# A nanobody against a pyridoxamine 5'-phosphate oxidase domain protein

This site asks a binder to handle two chemistries at once: cover an exposed tryptophan and nearby nonpolar side chains, while satisfying the hydroxyls, backbone groups and charges around them. It belongs to a pyridoxamine 5'-phosphate oxidase N-terminal domain-containing protein from unclassified Acidobacteriota. All structures and binding effects here are computational predictions, still to be checked at the bench.

Target: MSVRLKPILPDELFNLMNGEHLDQLLNRVVFLITVDEGGWPYAAILSYLEVIAPDRSSIRLAPWTNSTTTANLRRNGSVTLLVVDEGLAYYIQGTATELRRELEGFPGMAKIEVRIESILQDNALDYEGAARITTGIRFENPQRDAADIERGRRVLAALRQ

Starting nanobody: QVQLVESGGGVVQTGDSLMLSCTVSGHTSSISVMGWFRQTPRKQREFVAAIETLEGGTIYGNSVKGRFTVSRDNAKNMVYLRMNSLKPEDTAVYFCAVKRGFFFPITEPEDADYWGQGTQVTVSS

The two are predicted to dock like this:
Amino acid sequence: MSVRLKPILPDELFNLMNGEHLDQLLNRVVFLITVDEGGWPYAAILSYLEVIAPDRSSIRLAPWTNSTTTANLRRNGSVTLLVVDEGLAYYIQGTATELRRELEGFPGMAKIEVRIESILQDNALDYEGAARITTGIRFENPQRDAADIERGRRVLAALRQ
Amino acid sequence: QVQLVESGGGVVQTGDSLMLSCTVSGHTSSISVMGWFRQTPRKQREFVAAIETLEGGTIYGNSVKGRFTVSRDNAKNMVYLRMNSLKPEDTAVYFCAVKRGFFFPITEPEDADYWGQGTQVTVSS
């Protein structure tokens, strides 16, 4: 069962994307669906070190500036973000614009803003016999020092500006 | 454990092209970014180019942008550097480097997790 929300990030989505608690999100992903040259949905992933919501109506992304995802967004700004994880199923539709070809202080990363148009929440209800998402996709994240987390914080700070 | 072996270096003339290869072996499943650095005597390693393994996004150092192309073959666990319009200032030892985990570009030597032994490229005037 799914519910369409106002185009305003609810607390649980905003808290994942507000730049807080990055240490708890290091191996988690956000999926992006863009439209490729052939009109097909094209999937890619970002980490939470490349995604920030500066407010509840927009999301900013730092993909690689020379990537298929970024080229798709320049050609057609239609994008869907999928947040699927333990107890979470959200599909966020928006319109992307490139704010900067190169993020300040991070050459090779673009600054993309997504204006939220629609949010679909896709959760099972209690009375339906308890089908629920128990985990999301995790990637191997080898032991890293504090420098990787600090670099992520600086990327997100640059995205907020 | 990850091992990187570069090949393809040599002596060429100004204006020539050359292609370097790097074979990546071992526990490669978490490798997110592959790239190239270079070093001349008494200087720090300089970023040349990097490519991420998922979409093939690329980044180039300013001194090589437009002349060099990085590419990869994920099935063979190889990364390549095609160098066109070579200049004497491109003379250096070229190192393959890889990063695990996050997909940030590896633009500083400290960003890389594993390094190859390097291959010499010499460009005569």
């Amino acid at each position: 069962m799914s519910v369409r929300l106002k185009p305003i990030l609810p607390d649980e989505l905003f808290n994942l994307m507000n730049g807080e608690h990055l240490d708890q999100l290091l191996n988690r992903v956000v999926f992006l669906i863009t439209v490729d040259e052939g009109g097909w949905p094209y999937a890619a992933i970002l980490s939470y070190l490349e995604v920030i919501a500066p407010d509840r109506s927009s999301i900013r992304l730092a993909p690689w500036t020379n990537s298929t995802t970024t080229a798709n967004l320049r050609r057609n700004g239609s994008v869907t973000l999928l947040v699927v994880d333990e107890g979470l199923a959200y599909y966020i539709q928006g319109t992307a614009t490139e704010l900067r070809r190169e993020l300040e202080g991070f050459p090779g990363m673009a600054k993309i803003e997504v204006r939220i148009e629609s949010i679909l929440q896709d959760n099972a209800l209690d009375y339906e016999g308890a089908a629920r998402i128990t985990t999301g996709i995790r990637f191997e994240n080898p032991q890293r020092d504090a420098a990787d987390i600090e670099r992520g914080r600086r990327v997100l700070a640059a995205l907020r500006q | 454990q990850v091992q990187l072996v570069e090949s393809g270096g040599g002596v060429v003339q100004t204006g020539d092209s050359l292609m370097l290869s790097c074979t990546v072996s071992g526990h490669t499943s978490s490798i997110s970014v592959m790239g190239w650095f270079r070093q001349t005597p008494r200087k720090q390693r300089e970023f040349v180019a990097a490519i991420e393994t998922l979409e093939g996004g690329t980044i180039y150092g300013n001194s090589v942008k437009g002349r060099f192309t990085v590419s990869r073959d994920n099935a063979k666990n190889m990364v390549y550097l095609r160098m066109n319009s070579l200049k004497p200032e491109d003379t250096a030892v070229y190192f393959c480097a890889v990063k695990r985990g996050f997909f940030f570009p590896i633009t500083e030597p400290e960003d890389a997790d594993y390094w190859g032994q390097g291959t010499q490229v010499t460009v005569s005037s």

Numbering is sequential along each chain, with no antibody scheme. Initially, the nanobody's CDR2 lies along the target's W64 to T69 stretch, while CDR3 reaches target W64, M109 and R151. Every swap is in the nanobody, and each trial is compared with the parent, the best design so far.

## Trial 1: A50P + F104W

A50 in CDR2 grazes target W64, and F104 in CDR3 rests against target L49, M109 and R151. The pair is predicted to diminish binding sharply, leaving no reliable pose. Proline may distort the backbone, or tryptophan may be too bulky; the effects cannot be separated.

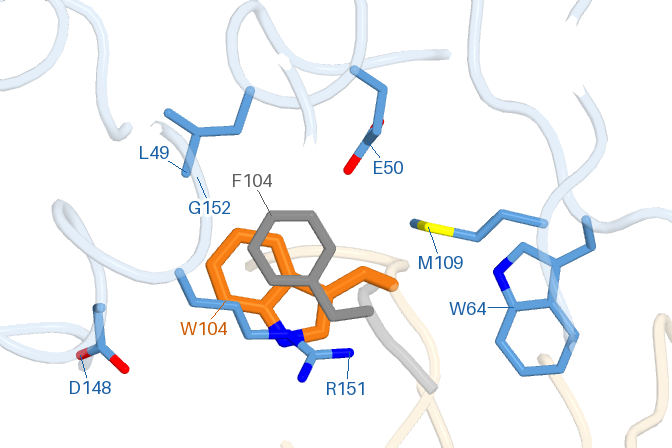
F104W near target L49, M109 and R151, with the old side chain gray, the new one orange and target residues blue. Each close-up shows one of several predicted models, with close polar atoms joined by dashes; the text follows the consensus of the predictions, so the two can differ.

## Trial 2: G101S

G101 in CDR3 only brushes target E140, N141 and P142. Serine is predicted to diminish binding greatly, and the complex no longer models convincingly. The loop may need a backbone conformation or close approach that only glycine allows.

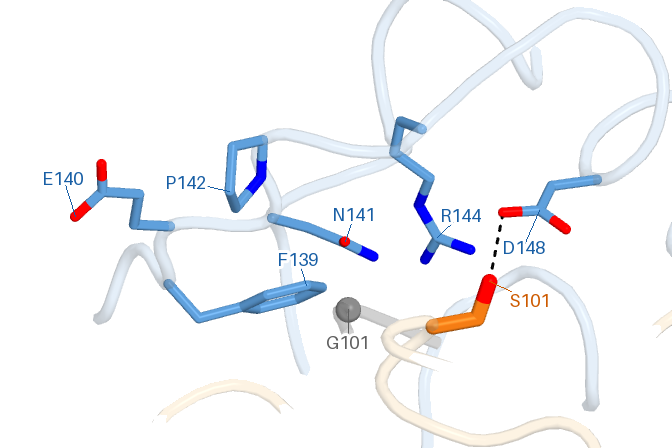
G101S beside target E140, N141 and P142.

## Trial 3: S30Q + I59S

S30 in CDR1 touches target E140, while I59 in CDR2 packs against target W64 and G108. Predicted binding falls steeply, with no dependable pose. Removing nonpolar cover from the tryptophan is a plausible cause, though the glutamine could also contribute.

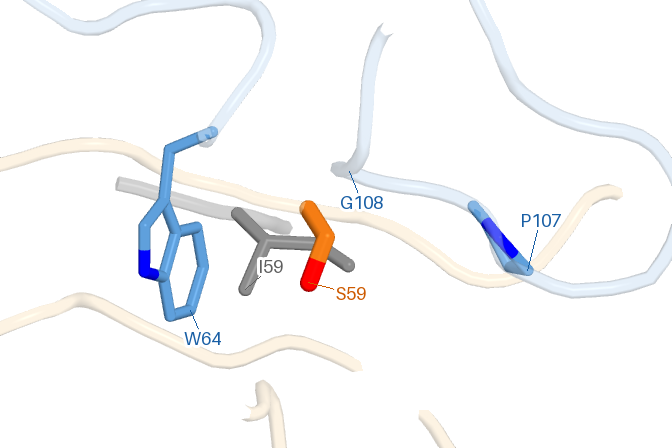
I59S near target W64, P107 and G108.

## Trial 4: G57I

G57 in CDR2 skims target W64, N66 and S67. Isoleucine is predicted to diminish binding severely, and no trustworthy pose emerges. A branched side chain probably crowds this stretch or disfavors the turn that glycine permits.

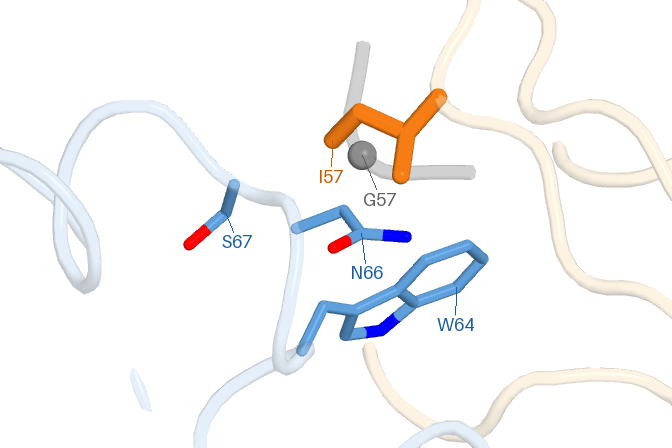
G57I next to target W64, N66 and S67.

## Trial 5: E52V + G101S

E52 in CDR2 lies against target W64, and G101 lightly meets target E140 to P142. Together the swaps are predicted to diminish binding heavily, leaving the pose uncertain. G101S does as much alone, so we learn little about valine.

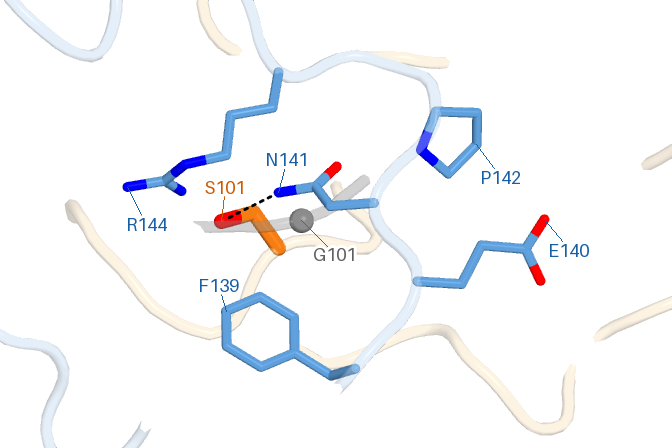
G101S with target F139, E140, N141 and P142.

## Trial 6: S30K

Lysine replaces the CDR1 serine that contacts target E140. The prediction is a large drop in binding, without a credible pose. A positive charge beside glutamate looks attractive on paper, and the contacts do not explain the loss.

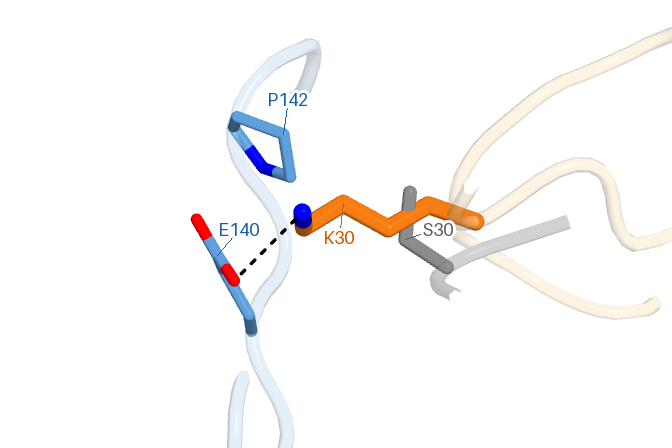
S30K near target E140 and P142.

## Trial 7: I51L

I51 in CDR2 makes only glancing contact with target W64. Leucine is predicted to diminish binding. It grazes W64 just as before, but nanobody F102 loses its packing against target L49. Moving the side chain's branch point may shift the loops indirectly.

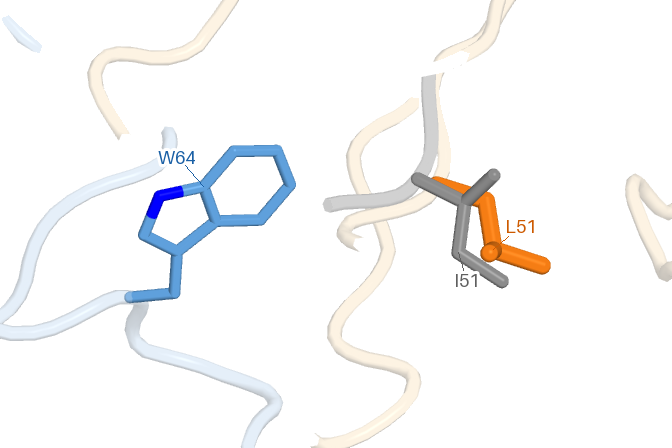
I51L beside target W64.

## Trial 8: K99I

K99, at the base of CDR3, has no persistent contact with the target. Isoleucine is predicted to boost binding, and this design becomes the parent.

I99 makes no lasting contact either, but other nanobody residues rearrange. The E55 backbone gains a hydrogen bond to target T68, F103 gains packing against target I45, and R100 moves from target P142 to Q143. F102 gives up target L26 and L49. The benefit looks indirect: isoleucine may reshape the loop's base, or help by removing a positive charge near target R144.

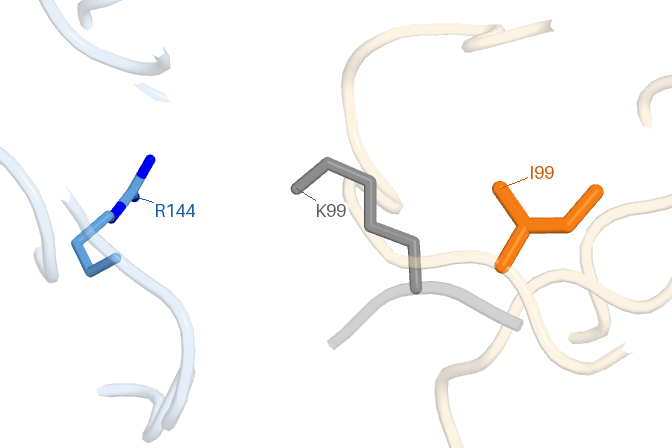
K99I near target R144.

## Trial 9: E55D + A112Y

E55 in CDR2 hydrogen-bonds to target Y42, T68 and T69 and packs against Y42 and S67. A112 in CDR3 has no regular target contact. This combination is predicted to diminish binding drastically, and no well-defined pose remains. The shorter acid may lose its reach, or the tyrosine may disturb CDR3.

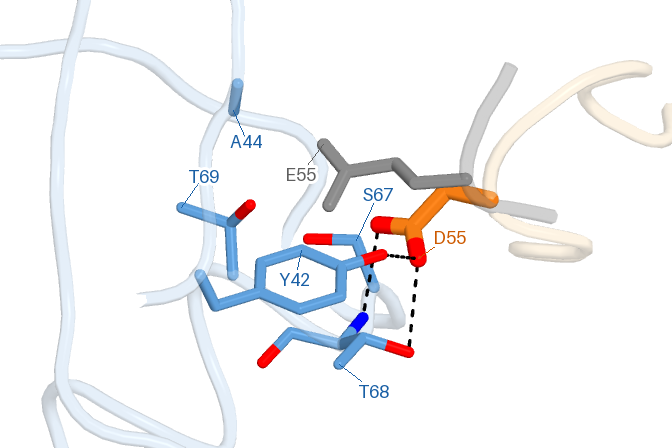
E55D among target Y42, S67, T68 and T69.

## Trial 10: E55D + G57A

The same shortening of E55, the partner of target Y42, T68 and T69, now accompanies a methyl group at G57, beside target W64, N66 and S67. Computed binding drops sharply, with no reliable pose. That fits a need for glycine at 57, although neither swap is isolated.

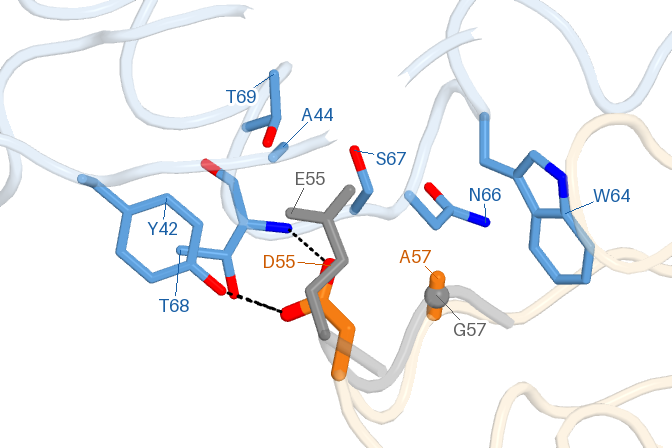
E55D + G57A along target Y42 and W64 to T69.

## Trial 11: E55D + G56N

Here E55, bonded to target Y42, T68 and T69, changes along with G56, which just brushes target N66. The pair is predicted to boost binding, and both swaps join K99I in the new parent.

D55 keeps the hydrogen bonds to target Y42 and T69 and adds a backbone-to-backbone bond with T68. N56 also hydrogen-bonds to T68. The shorter acid may draw the loop closer while the amide secures it, but the credit belongs to the pair. Aspartate evidently can fit, so the two preceding losses reflect either its companion swaps or a dependence on N56.

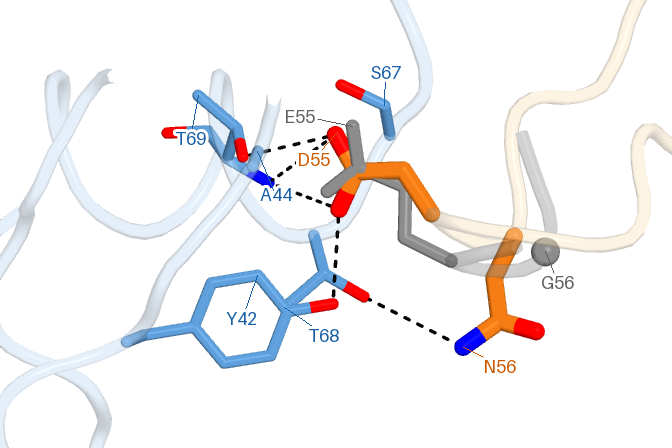
E55D + G56N beside target Y42, T68 and T69.

## Trial 12: D55N

D55 ties CDR2 to target Y42, T68 and T69. Its neutral counterpart, asparagine, is predicted to diminish binding. N55 retains bonds to T69 and the T68 backbone but loses Y42, and a new salt bridge from nanobody R100 to target D145 does not compensate. A carboxylate, with both oxygens accepting hydrogen bonds, probably suits these clustered hydroxyls better.

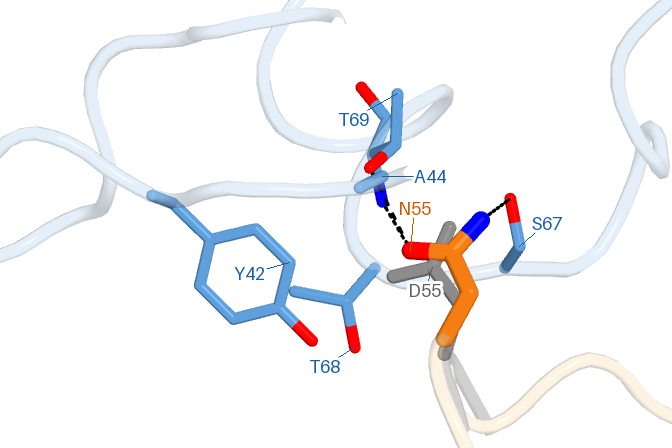
D55N among target Y42, T68 and T69.

## Trial 13: F103L + P105E

In CDR3, F103 packs against target I45, L46, S47, E50 and F139, and its backbone bonds to W64. P105 sits against target W64, G108 and M109. The two swaps are predicted to diminish binding substantially.

L103 loses F139 and the W64 bond, while E105 trades all of proline's partners for target F106. Nanobody F104 also leaves target M109 and V155. Gains elsewhere, including a salt bridge from nanobody D111 to target R151, seem unable to replace this largely nonpolar packing.

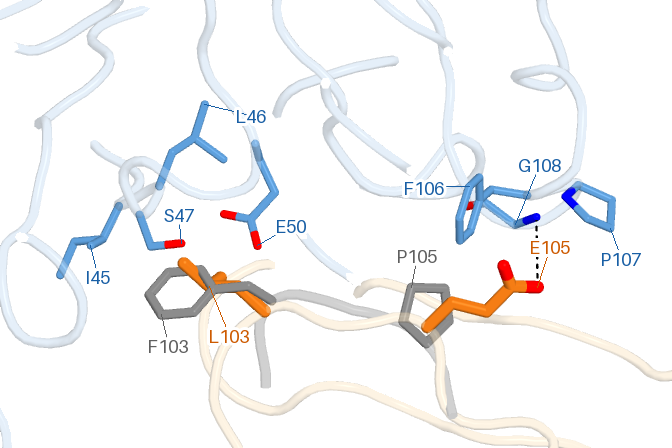
F103L + P105E near target I45, L46, E50 and F106.

## Trial 14: E52L

E52, which rests on target W64, now changes alone. Leucine is predicted to diminish binding greatly, and no convincing pose is found. Packing alone does not explain this, since leucine should suit an indole ring. The glutamate's polar end may help organize the nanobody's loops.

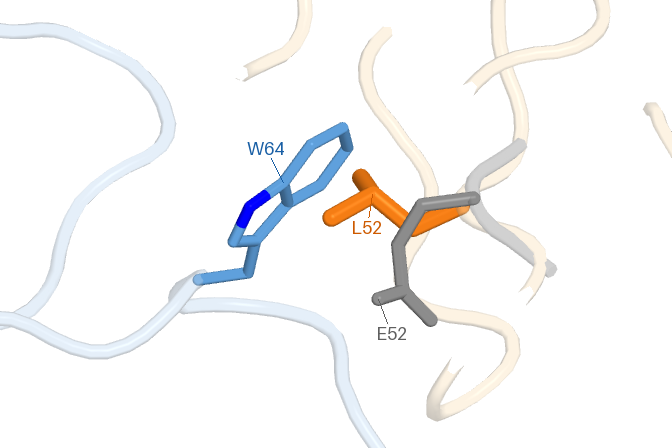
E52L beside target W64, with the variant laid onto the parent's pose.

## Trial 15: P105G

P105 sets its ring against target W64, G108 and M109. With glycine, the expected loss of binding is large. G105 merely grazes target R151, and nanobody F104 loses target V155 while picking up E50; nanobody I106 moves onto W64. Proline likely supplies both nonpolar surface and a loop restraint, which neither glycine nor glutamate provides.

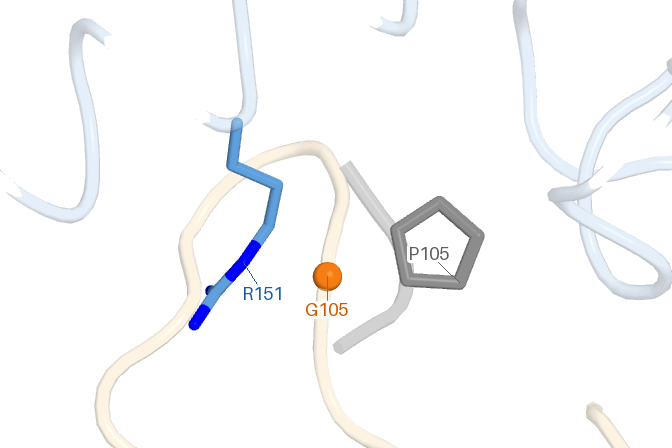
P105G near target R151, with the parent laid onto the new pose.

## Trial 16: V33A + G57T

V33 in CDR1 packs against target W64, and G57 skims target W64, N66 and S67. These swaps are predicted to diminish binding severely, leaving no dependable pose. Alanine offers the tryptophan less cover, and threonine may crowd position 57 as other replacements seem to. Either could be responsible.

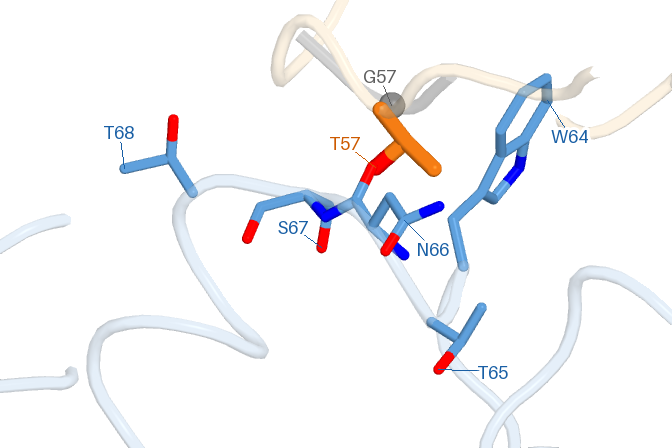
G57T near target W64, N66 and S67, with the variant laid onto the parent's pose.

## The resulting design

The best design, from trial 11, carries E55D + G56N + K99I. It is predicted to bind far better than the starting nanobody, with a confidently modelled interface.

Final nanobody: QVQLVESGGGVVQTGDSLMLSCTVSGHTSSISVMGWFRQTPRKQREFVAAIETLDNGTIYGNSVKGRFTVSRDNAKNMVYLRMNSLKPEDTAVYFCAVIRGFFFPITEPEDADYWGQGTQVTVSS

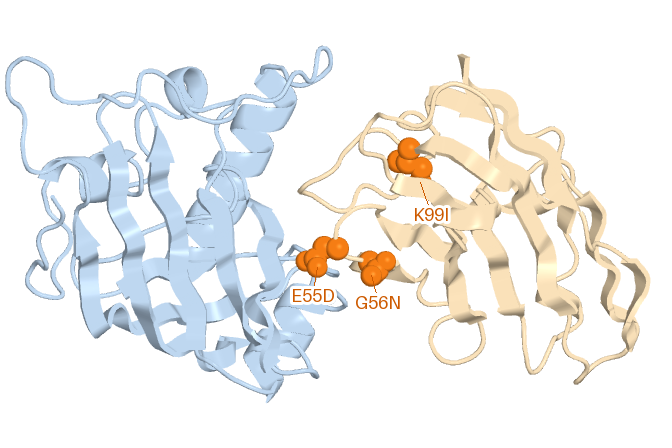
The final complex, with the target pale blue, the nanobody pale orange and the changed side chains as orange spheres.

## What this target wants

The predictions favor a binder that surrounds target W64, here with V33, E52, I59 and P105, plus backbone hydrogen bonds from F102 and F103. Aromatic rings at nanobody 103 and 104 cover the neighboring surface, from target I45 and F139 to M109, R151 and V155, with proline preferred at 105.

Along the polar edge, they favor aspartate at nanobody 55 paired with asparagine at 56, engaging target Y42, T68 and T69, while nanobody T58 pairs its backbone with target N66. Away from direct contact, isoleucine is preferred to lysine at nanobody 99.

They argue against adding side chains at nanobody G57 or G101, neutralizing position 55, or putting lysine at 30 or leucine at 51 or 52. Light contact with this target is no sign that a position is free to change.